# Designing a minibinder against a DUF2922 protein

The target is a bacterial DUF2922 domain-containing protein, possibly just one domain of it.

Target sequence: MEKTLELIFTKSDGAKKTLSIADPREGLTLADAKTAADKIIAANVLTSGGLELTEFTEARIKTVTIDVLA

Starting binder sequence: MMSKLILELELLILMEFMKELAPEAREAAEKGNEEELEEILKQFKKTREKIEEIIKELKKEDDGEVDDLKEKIEKEIEAIVKVMIKAADKFKKN

Predicted complex (target, then binder):
Amino acid sequence: MEKTLELIFTKSDGAKKTLSIADPREGLTLADAKTAADKIIAANVLTSGGLELTEFTEARIKTVTIDVLA
Amino acid sequence: MMSKLILELELLILMEFMKELAPEAREAAEKGNEEELEEILKQFKKTREKIEEIIKELKKEDDGEVDDLKEKIEKEIEAIVKVMIKAADKFKKN
Repeated sequence: MEKTLELIFTKSDGAKKTLSIADPREGLTLADAKTAADKIIAANVLTSGGLELTEFTEARIKTVTIDVLA
Repeated sequence: MMSKLILELELLILMEFMKELAPEAREAAEKGNEEELEEILKQFKKTREKIEEIIKELKKEDDGEVDDLKEKIEKEIEAIVKVMIKAADKFKKN
């Protein structure tokens, strides 16, 4: 079972940017993710494809399970 | 007071975006777009400076584990710097 934290941002042109972080800490909450993401946006130090990030919109956990057939 | 968890998340976010700057710099260099490459290198410097600020904050709150985290981050940054240097060297040969 593999878990990935996906953070979704809006760029200055309205497009979405998804950031993937492997092996998130257990117990991570939306509030924790939002607080960190909002601080980064306020610092205005990130771009993606030359566009600034303007808003943090979603945090989610993506879980992948692989069942090997016997 | 800022949580250690929040500071660690900030670092992880910044590192993932910094990793994207390396291929963007390589592409700009391959196109010969010096203006784009200079902006990417400037962005890399800004992101690196922010990472160093957050590491300083972590040291104020937790002395024991911060040195290991700093070392891992510095190794990743060094790998990215090697890519950035190769990209910049293309314009040096012109």

All structures and binding outcomes here are computational predictions, and none has been tested by experiment.

## The face of helix 1

Design 1 introduces K4F, E8D, I13E and E16F into the starting binder, the initial baseline. K4 has no regular partner, E8 forms a salt bridge with target R25, I13 sits among target L7, L19, A36 and I40, and E16 rests on target L19. Predicted affinity falls. The binder docks differently, with none of the new residues in steady contact. The cost of burying a charge at position 13 is a likely cause.

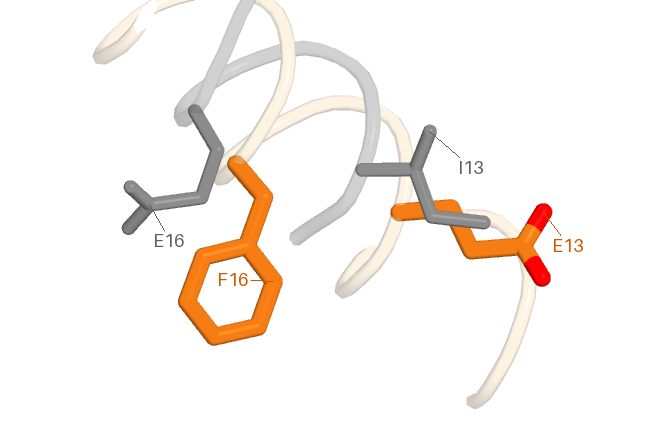
I13E and E16F, with the old binder laid onto the new pose and no target residue near enough to draw; close-ups show old side chains in gray, new ones in orange and target residues in blue. Here and below, any dashes link polar atoms that lie close in one sampled model; the discussion ignores those that don't recur across predictions.

Design 2 combines I6V, E8F and E10K. I6 lies along target D32, T35, A36 and K39, E8 pairs with target R25, and E10 touches target A36, K39 and I40. The calculation strongly disfavors the set and finds no reliable docking, leaving no contacts to interpret. Repulsion between K10 and target K39 is one possibility.

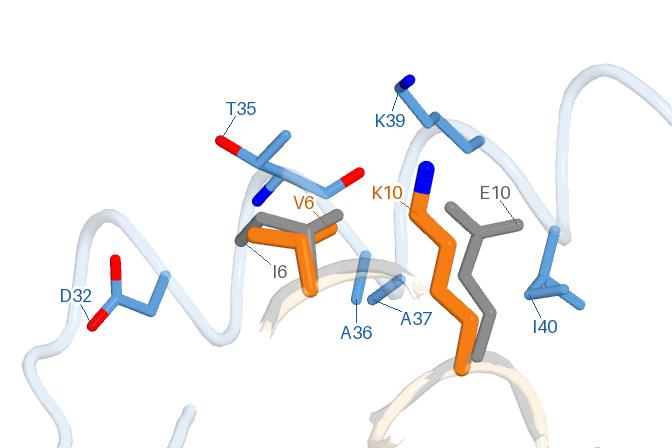
I6V and E10K, laid onto the earlier pose, beside target D32, T35, A36, K39 and I40.

Design 3 makes L14F, E16D and Q43K. L14 touches target I40 and L46, and E16 touches target L19. On helix 2, Q43 hydrogen-bonds to the backbone of target V45 and leans on target T47. Binding is predicted to weaken greatly. Again the placement is uncertain, so crowding by F14 or loss of the Q43 bond can only be guesses.

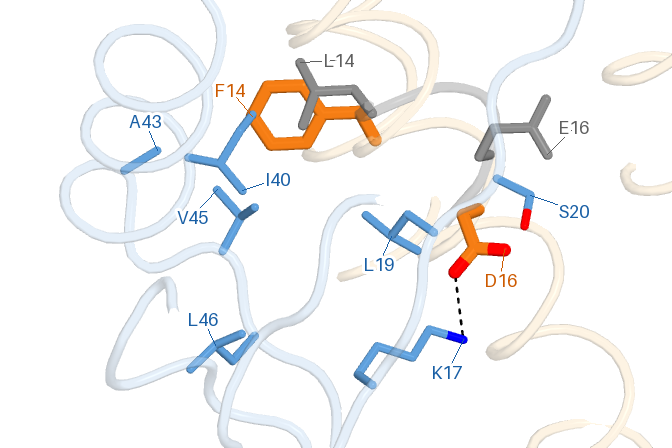
L14F and E16D with target L19, I40, V45 and L46.

## Charged edges and the target's V45 loop

Design 4 carries E8P, L12R and E20R. E8 and E20 form salt bridges with target R25 and K17 respectively, while L12 covers target I21. These mutations are predicted to weaken binding. R12 keeps that contact and bonds to the backbone of target A22 and D23, but P8 disengages and R20 sits near target K17. Losing both salt bridges and bringing like charges together probably outweighs the new bonds.

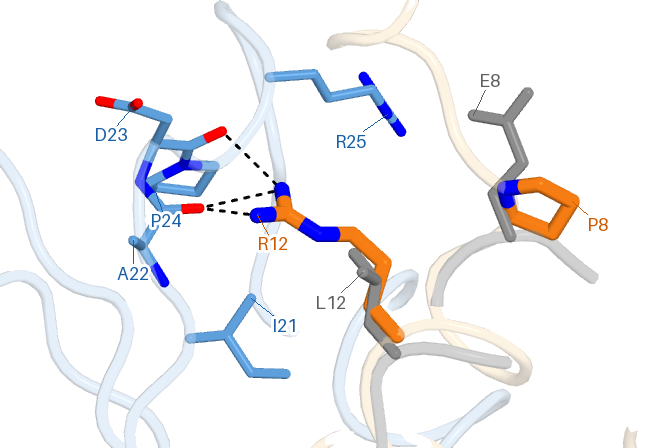
L12R and E8P near target I21, A22, D23 and R25.

Design 5 brings L12D, E36R, K50F and K90I. L12 touches target I21 and K50 touches target V45, while E36 and K90 have no steady partners. Predicted affinity rises, and this becomes the baseline. D12 stays against target I21 and adds a salt bridge to target R25. F50 spreads over target K39, I40, A43 and V45, R36 grazes target G49 and G50, and I90 makes no lasting contact. Both the charge pair and the broader nonpolar cover plausibly help.

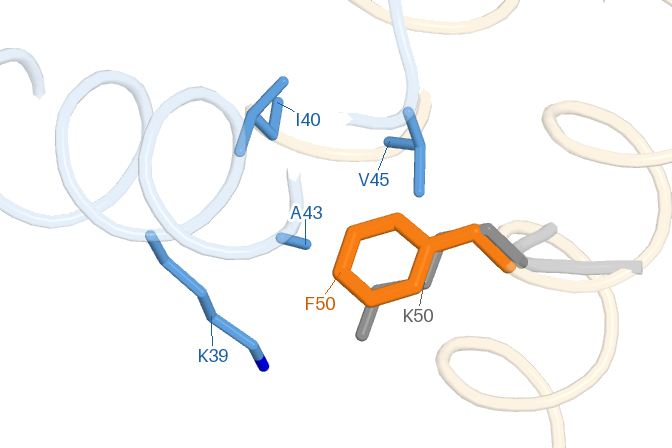
K50F beside target K39, I40, A43 and V45.

Design 6 adds I6V, F17H and Q43N. I6 now meets target D32, T35 and A36; F17 lies among target F9, K17, L19, L46 and L53; and Q43 bonds to the target V45 backbone and touches target L46 and T47. The calculation favors this set, which is carried forward. V6 keeps the same neighbors, and N43 keeps the hydrogen bond. H17 settles against target V45, L46 and T47 and makes its own bond to the V45 backbone. Histidine may suit this loop because it offers both a flat ring and a hydrogen-bond donor.

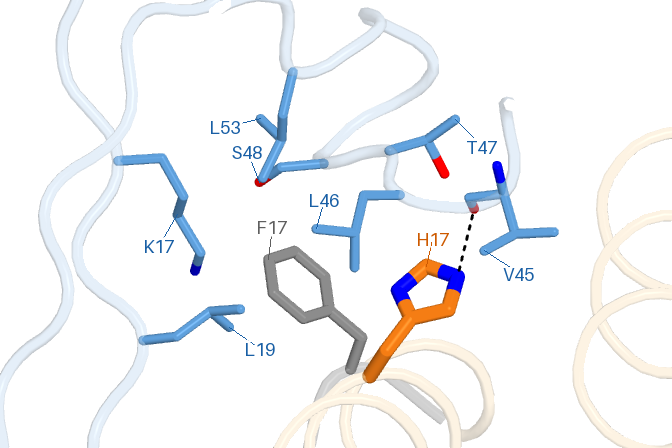
F17H with target K17, L19, V45, L46 and T47.

Design 7 tries E10R, H17Y and T47M. In the baseline, E10 touches target A36 and I40 and pairs with target K39, H17 bonds to the target V45 backbone, and binder T47 brushes the same valine. Predicted affinity drops sharply. R10 bonds to the target T35 backbone but puts positive charge beside target K39. Y17 bonds to the backbone of target T47 and S48, and M47 touches target V45 and L46. However, neither residue 17 nor N43 now bonds to the target V45 backbone, which suggests that where hydrogen bonds form matters more than simply adding them.

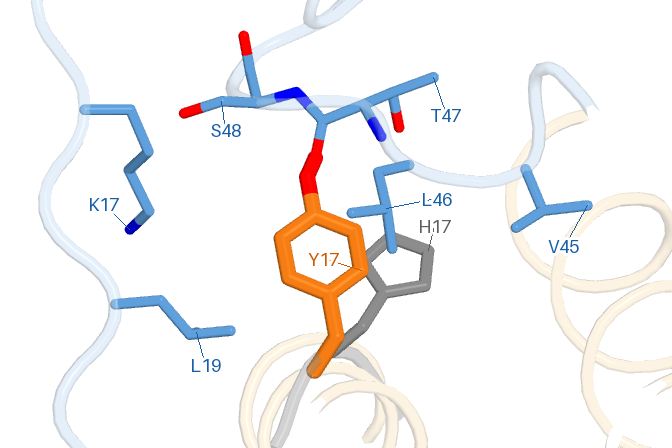
H17Y against target V45, L46, T47 and S48.

Design 8 makes V6Y, L14M, E24Q and E57D. V6 touches target D32, T35 and A36, L14 touches target I40, E24 bonds to the target G49 backbone, and E57 has no partner. The result is disfavored by the calculation. M14 extends to target V45 and L46, and D57 skims target K39, but Y6 loses target A36 and Q24 loses its bond. The salt bridge from E20 to target K17 also disappears. Tyrosine may be too bulky to lie close to the target helix.

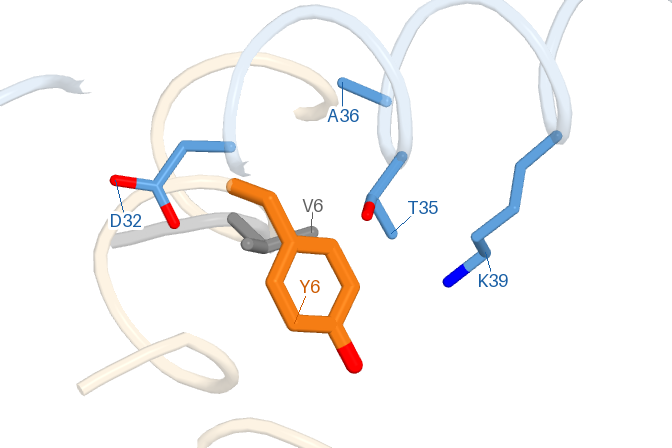
V6Y beside target D32, T35, A36 and K39.

## Around the target's R25 and L28

Design 9 combines E8A, L9F and H17V. E8 pairs with target R25, L9 nestles against target L28, A33 and A36, and H17 holds the target V45 backbone. Binding is predicted to become much weaker. F9 reaches farther, to target L5, L7 and I21, but A8 merely touches target R25 and V17 retains only target L46. Valine's side chain cannot hydrogen-bond, and the larger ring at position 9 may also displace the helix.

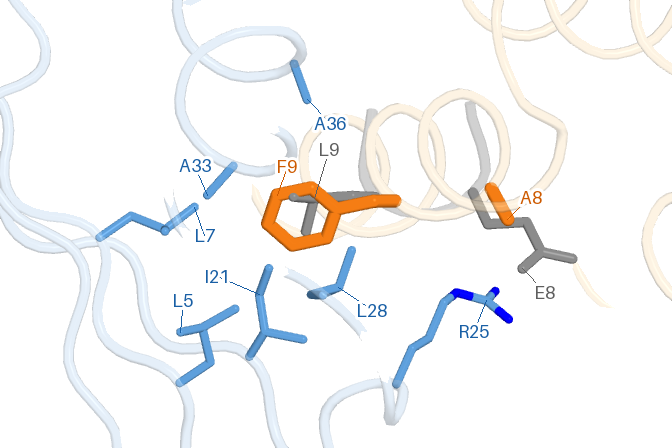
L9F and E8A among target L5, L7, I21, R25, L28, A33 and A36.

Design 10 introduces E8Q, D12Q, E16L and K46F. E8 and D12 both pair with target R25, E16 lightly touches target L19 and S20, and K46 bonds to the target A43 backbone while resting on target V45. Predicted affinity is essentially unchanged, so the baseline stays. Q8 hydrogen-bonds to target R25, Q12 and F46 keep target I21 and V45 respectively, and L16 remains peripheral. These salt bridges appear replaceable, at least in this combination.

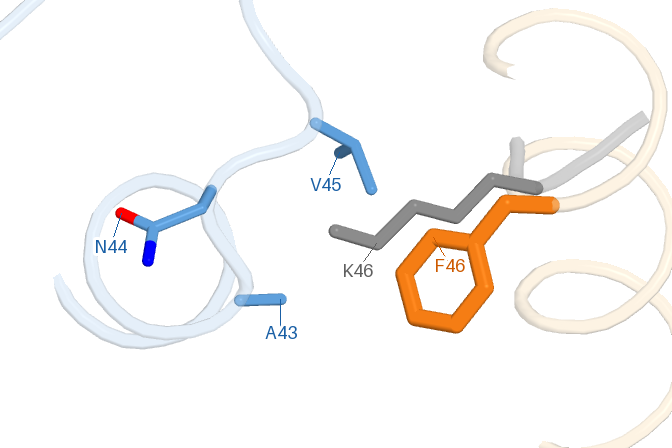
K46F near target A43, N44 and V45.

Design 11 carries L5E, L9F, D12G and K46M. Binder L5 touches target R25, G27 and L28; L9 touches target L28, A33 and A36; D12 meets target I21 and R25; and K46 meets target A43 and V45. The calculation disfavors this heavily. The binder shifts, and every mutated position loses steady contact. A charge at position 5, extra bulk at 9 and a helix-destabilizing glycine at 12 could all contribute.

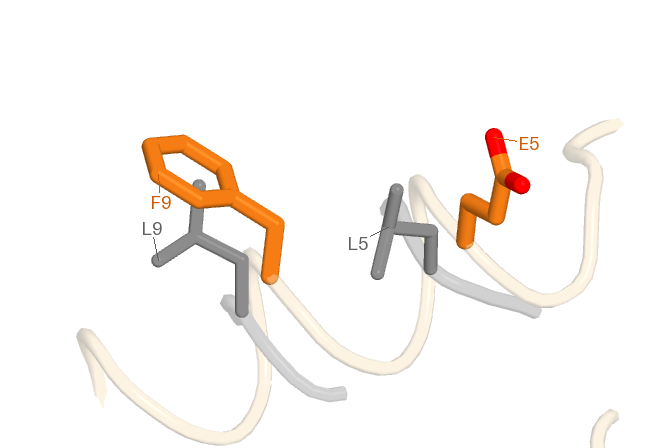
L9F and L5E, with the old binder laid onto the new pose and no target residue within drawing range.

Design 12 makes M2L, L7Y and E8P. M2 has no regular partner, binder L7 grazes target K39, and E8 pairs with target R25. Predicted binding holds about level, and the baseline is retained. L2 brushes target T35, Y7 stays marginal, and P8 touches target R25 without a salt bridge. Proline may be tolerated because it falls early in the helix, and this result suggests it was not the sole problem in design 4.

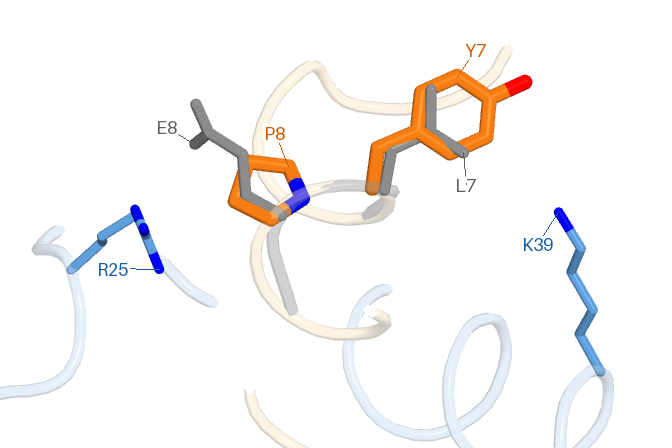
E8P and L7Y with target R25 and K39.

Design 13 applies D12K, R36E and N43Q, the last two restoring starting residues. D12 touches target I21 and pairs with target R25, R36 skims target G49 and G50, and N43 bonds to the target V45 backbone. Predicted affinity declines. K12 keeps target I21 and bonds to the target D23 backbone, E36 disengages, and Q43 touches target T47 without bonding to target V45. That missing bond and a positive charge near target R25 are both plausible costs.

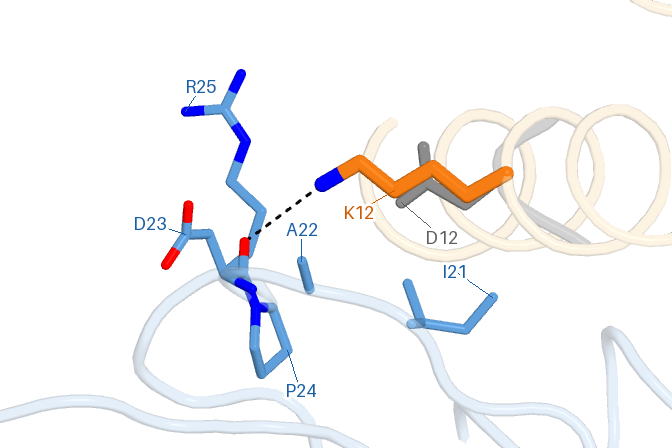
D12K near target I21, D23 and R25.

## Along the target helix, D32 to A43

Design 14 tries L5Y, F50W and E57N. Binder L5 touches target R25, G27 and L28, F50 covers target K39, I40 and A43, and E57 is unengaged. The change is predicted to weaken binding. W50 keeps those neighbors and adds target V45, N57 finds no partner, and Y5 retains only target G27. Poorer packing at position 5 may be responsible, though tryptophan's effect cannot be separated from it.

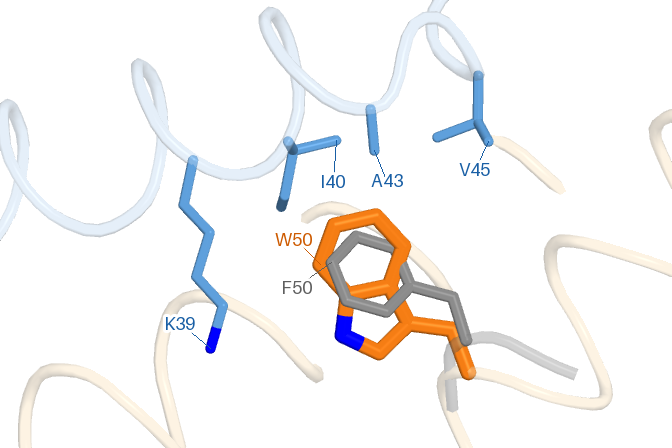
F50W against target K39, I40, A43 and V45.

Design 15 combines L5I, L9V and E16Q. Binder L5 touches target R25, G27 and L28, L9 touches target L28, A33 and A36, and E16 grazes target L19 and S20. The calculation has no clear preference, leaving the baseline in place. I5 meets target L28 and D32, V9 keeps only target A36, and Q16 remains marginal. I13 gains target A36 and A37, perhaps compensating for the smaller valine.

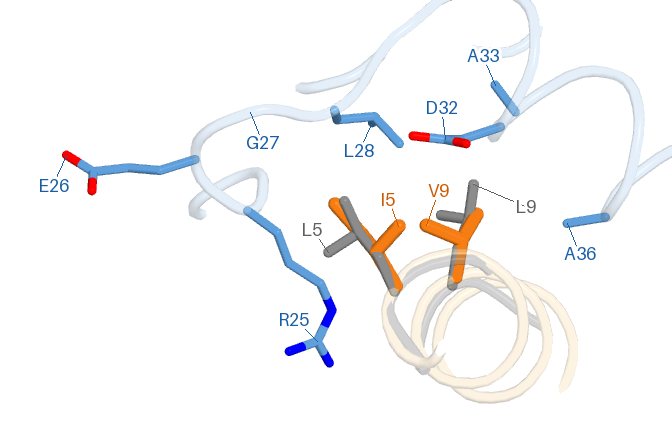
L9V and L5I beside target R25, L28, D32, A33 and A36.

Design 16 introduces E8Q, L9F, E10L and K46D. E8 and E10 pair with target R25 and K39 respectively, L9 touches target L28, A33 and A36, and K46 bonds to the target A43 backbone. Predicted affinity falls. Q8 and L10 keep their neighbors without the salt bridges, and D46 only brushes target V45. F9 reaches target L5 and L7, while I13 loses target L46 and L14 loses target I40. As in design 9, phenylalanine may gain local contact at the expense of the fit farther along the helix.

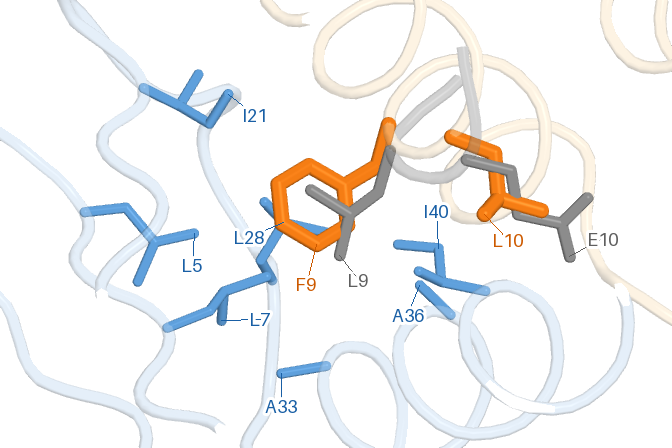
L9F and E10L among target L5, L7, L28, A36 and I40.

Design 17 makes E10M, L41R and K46A. E10 touches target A36 and I40 and pairs with target K39, L41 has no partner, and K46 meets target V45 and bonds to the target A43 backbone. These mutations are predicted to strengthen binding and form the new baseline. M10 lies against target A36, K39 and I40, R41 stays out of contact, and A46 grazes target V45. M2 now reaches target K39, and H17 adds a bond to the target T47 backbone. Flexible, nonpolar methionine may suit this largely hydrophobic patch, although the leucine in design 16 shows that removing the charge does not guarantee a gain.

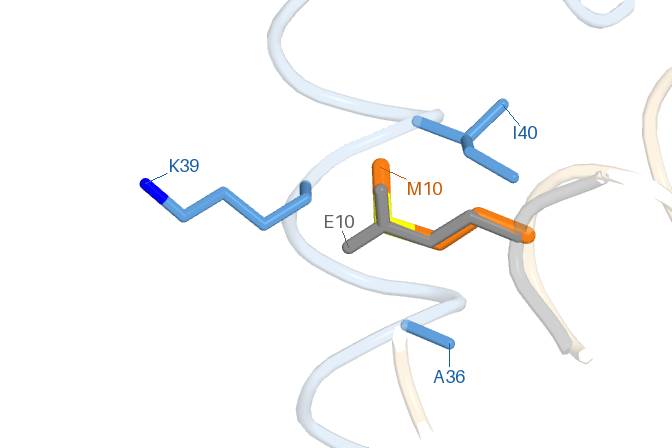
E10M against target A36, K39 and I40.

## The target's loops and the helix 1 core

Design 18 carries L5Y, H17W and L21T. Binder L5 touches target R25 and L28, H17 bonds to the backbone of target V45 and T47, and L21 brushes target T47. Predicted affinity falls steeply. Y5 loses target L28, and T21 remains marginal. W17 keeps the bond to target T47, but both it and N43 lack a bond to target V45, and E24 releases target G49. The resemblance to design 7 suggests that rings larger than histidine's disturb this network.

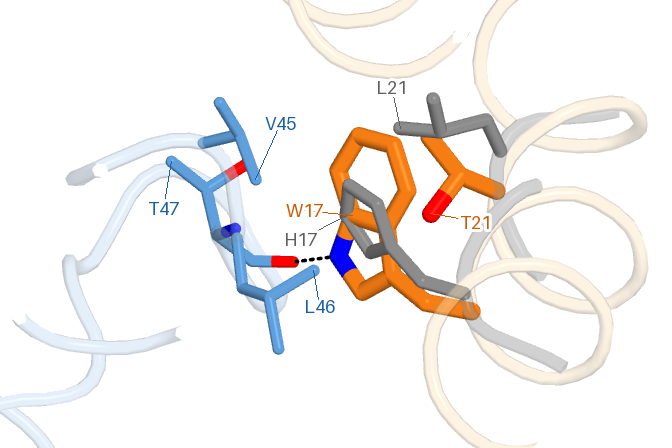
H17W and L21T beside target V45, L46 and T47.

Design 19 makes L5E, L9D, D12E and L14E. Binder L5 touches target R25 and L28, L9 touches target L28, A33 and A36, D12 touches target I21, and L14 touches target I40. The calculation strongly disfavors the set. The binder adopts another orientation, with none of these positions engaged. Carboxylates are costly to strip of water, so they probably cannot replace leucines against a nonpolar surface.

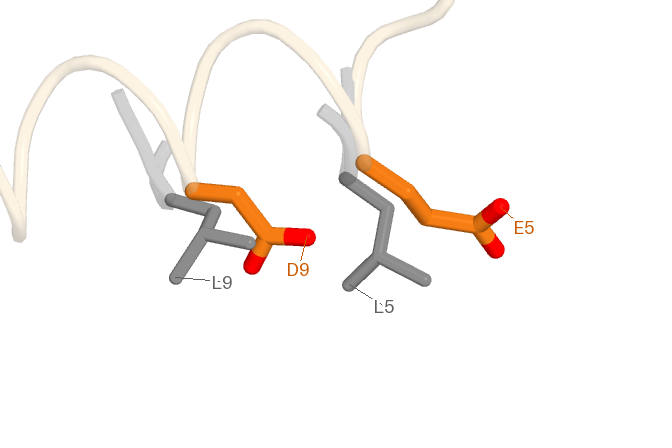
L9D and L5E, with the old binder laid onto the new pose and no target residue close enough to show.

## What the target wants from a binder

The best overall is design 17, which accumulates the mutations of designs 5, 6 and 17. Its interface is confidently modelled, and its predicted binding is far stronger than that of the starting binder.

Final sequence: MMSKLVLELMLDILMEHMKELAPEAREAAEKGNEERLEEIRKNFKATREFIEEIIKELKKEDDGEVDDLKEKIEKEIEAIVKVMIKAADIFKKN

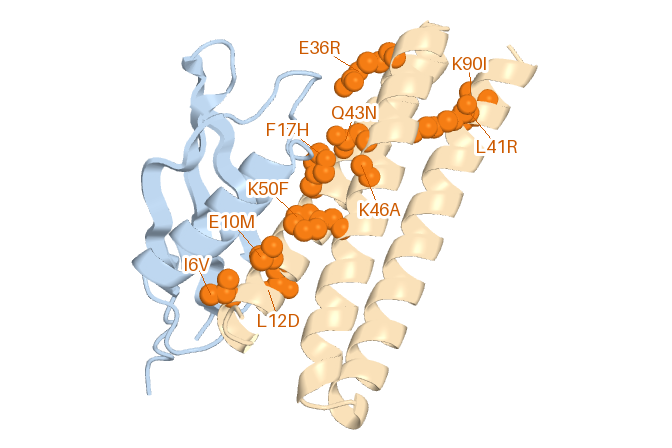
The final complex, with the target in pale blue, the binder in pale orange and side chains that differ from the start as orange spheres.

Because mutations always come in groups, preferences at single positions are inferences. The predictions favor an aliphatic stripe on binder helix 1: L5, V6, L9, M10, I13 and L14, covering target L7, L28, A33, A36, I40 and L46. Isoleucine at 5 and valine at 9 are tolerated together. F50 on helix 2 extends the nonpolar cover over target I40 and A43.

At the target's V45 loop, the predictions favor compact hydrogen-bond donors, H17 and N43, directed at the backbone, with E24 reaching target G49. Acidic residues suit the rim, where E20 pairs with target K17 and E8 and D12 lie near target R25, although positions 8 and 12 also accept neutral replacements.

The calculation disfavors designs with acids at binder positions 5, 9, 13 or 14, positive charges at 10, 12 or 20, or aromatic rings at 5, 6 or 9. It also argues against exchanging H17 for tyrosine, tryptophan or valine, and against losing the hydrogen bonds to the target's V45 backbone.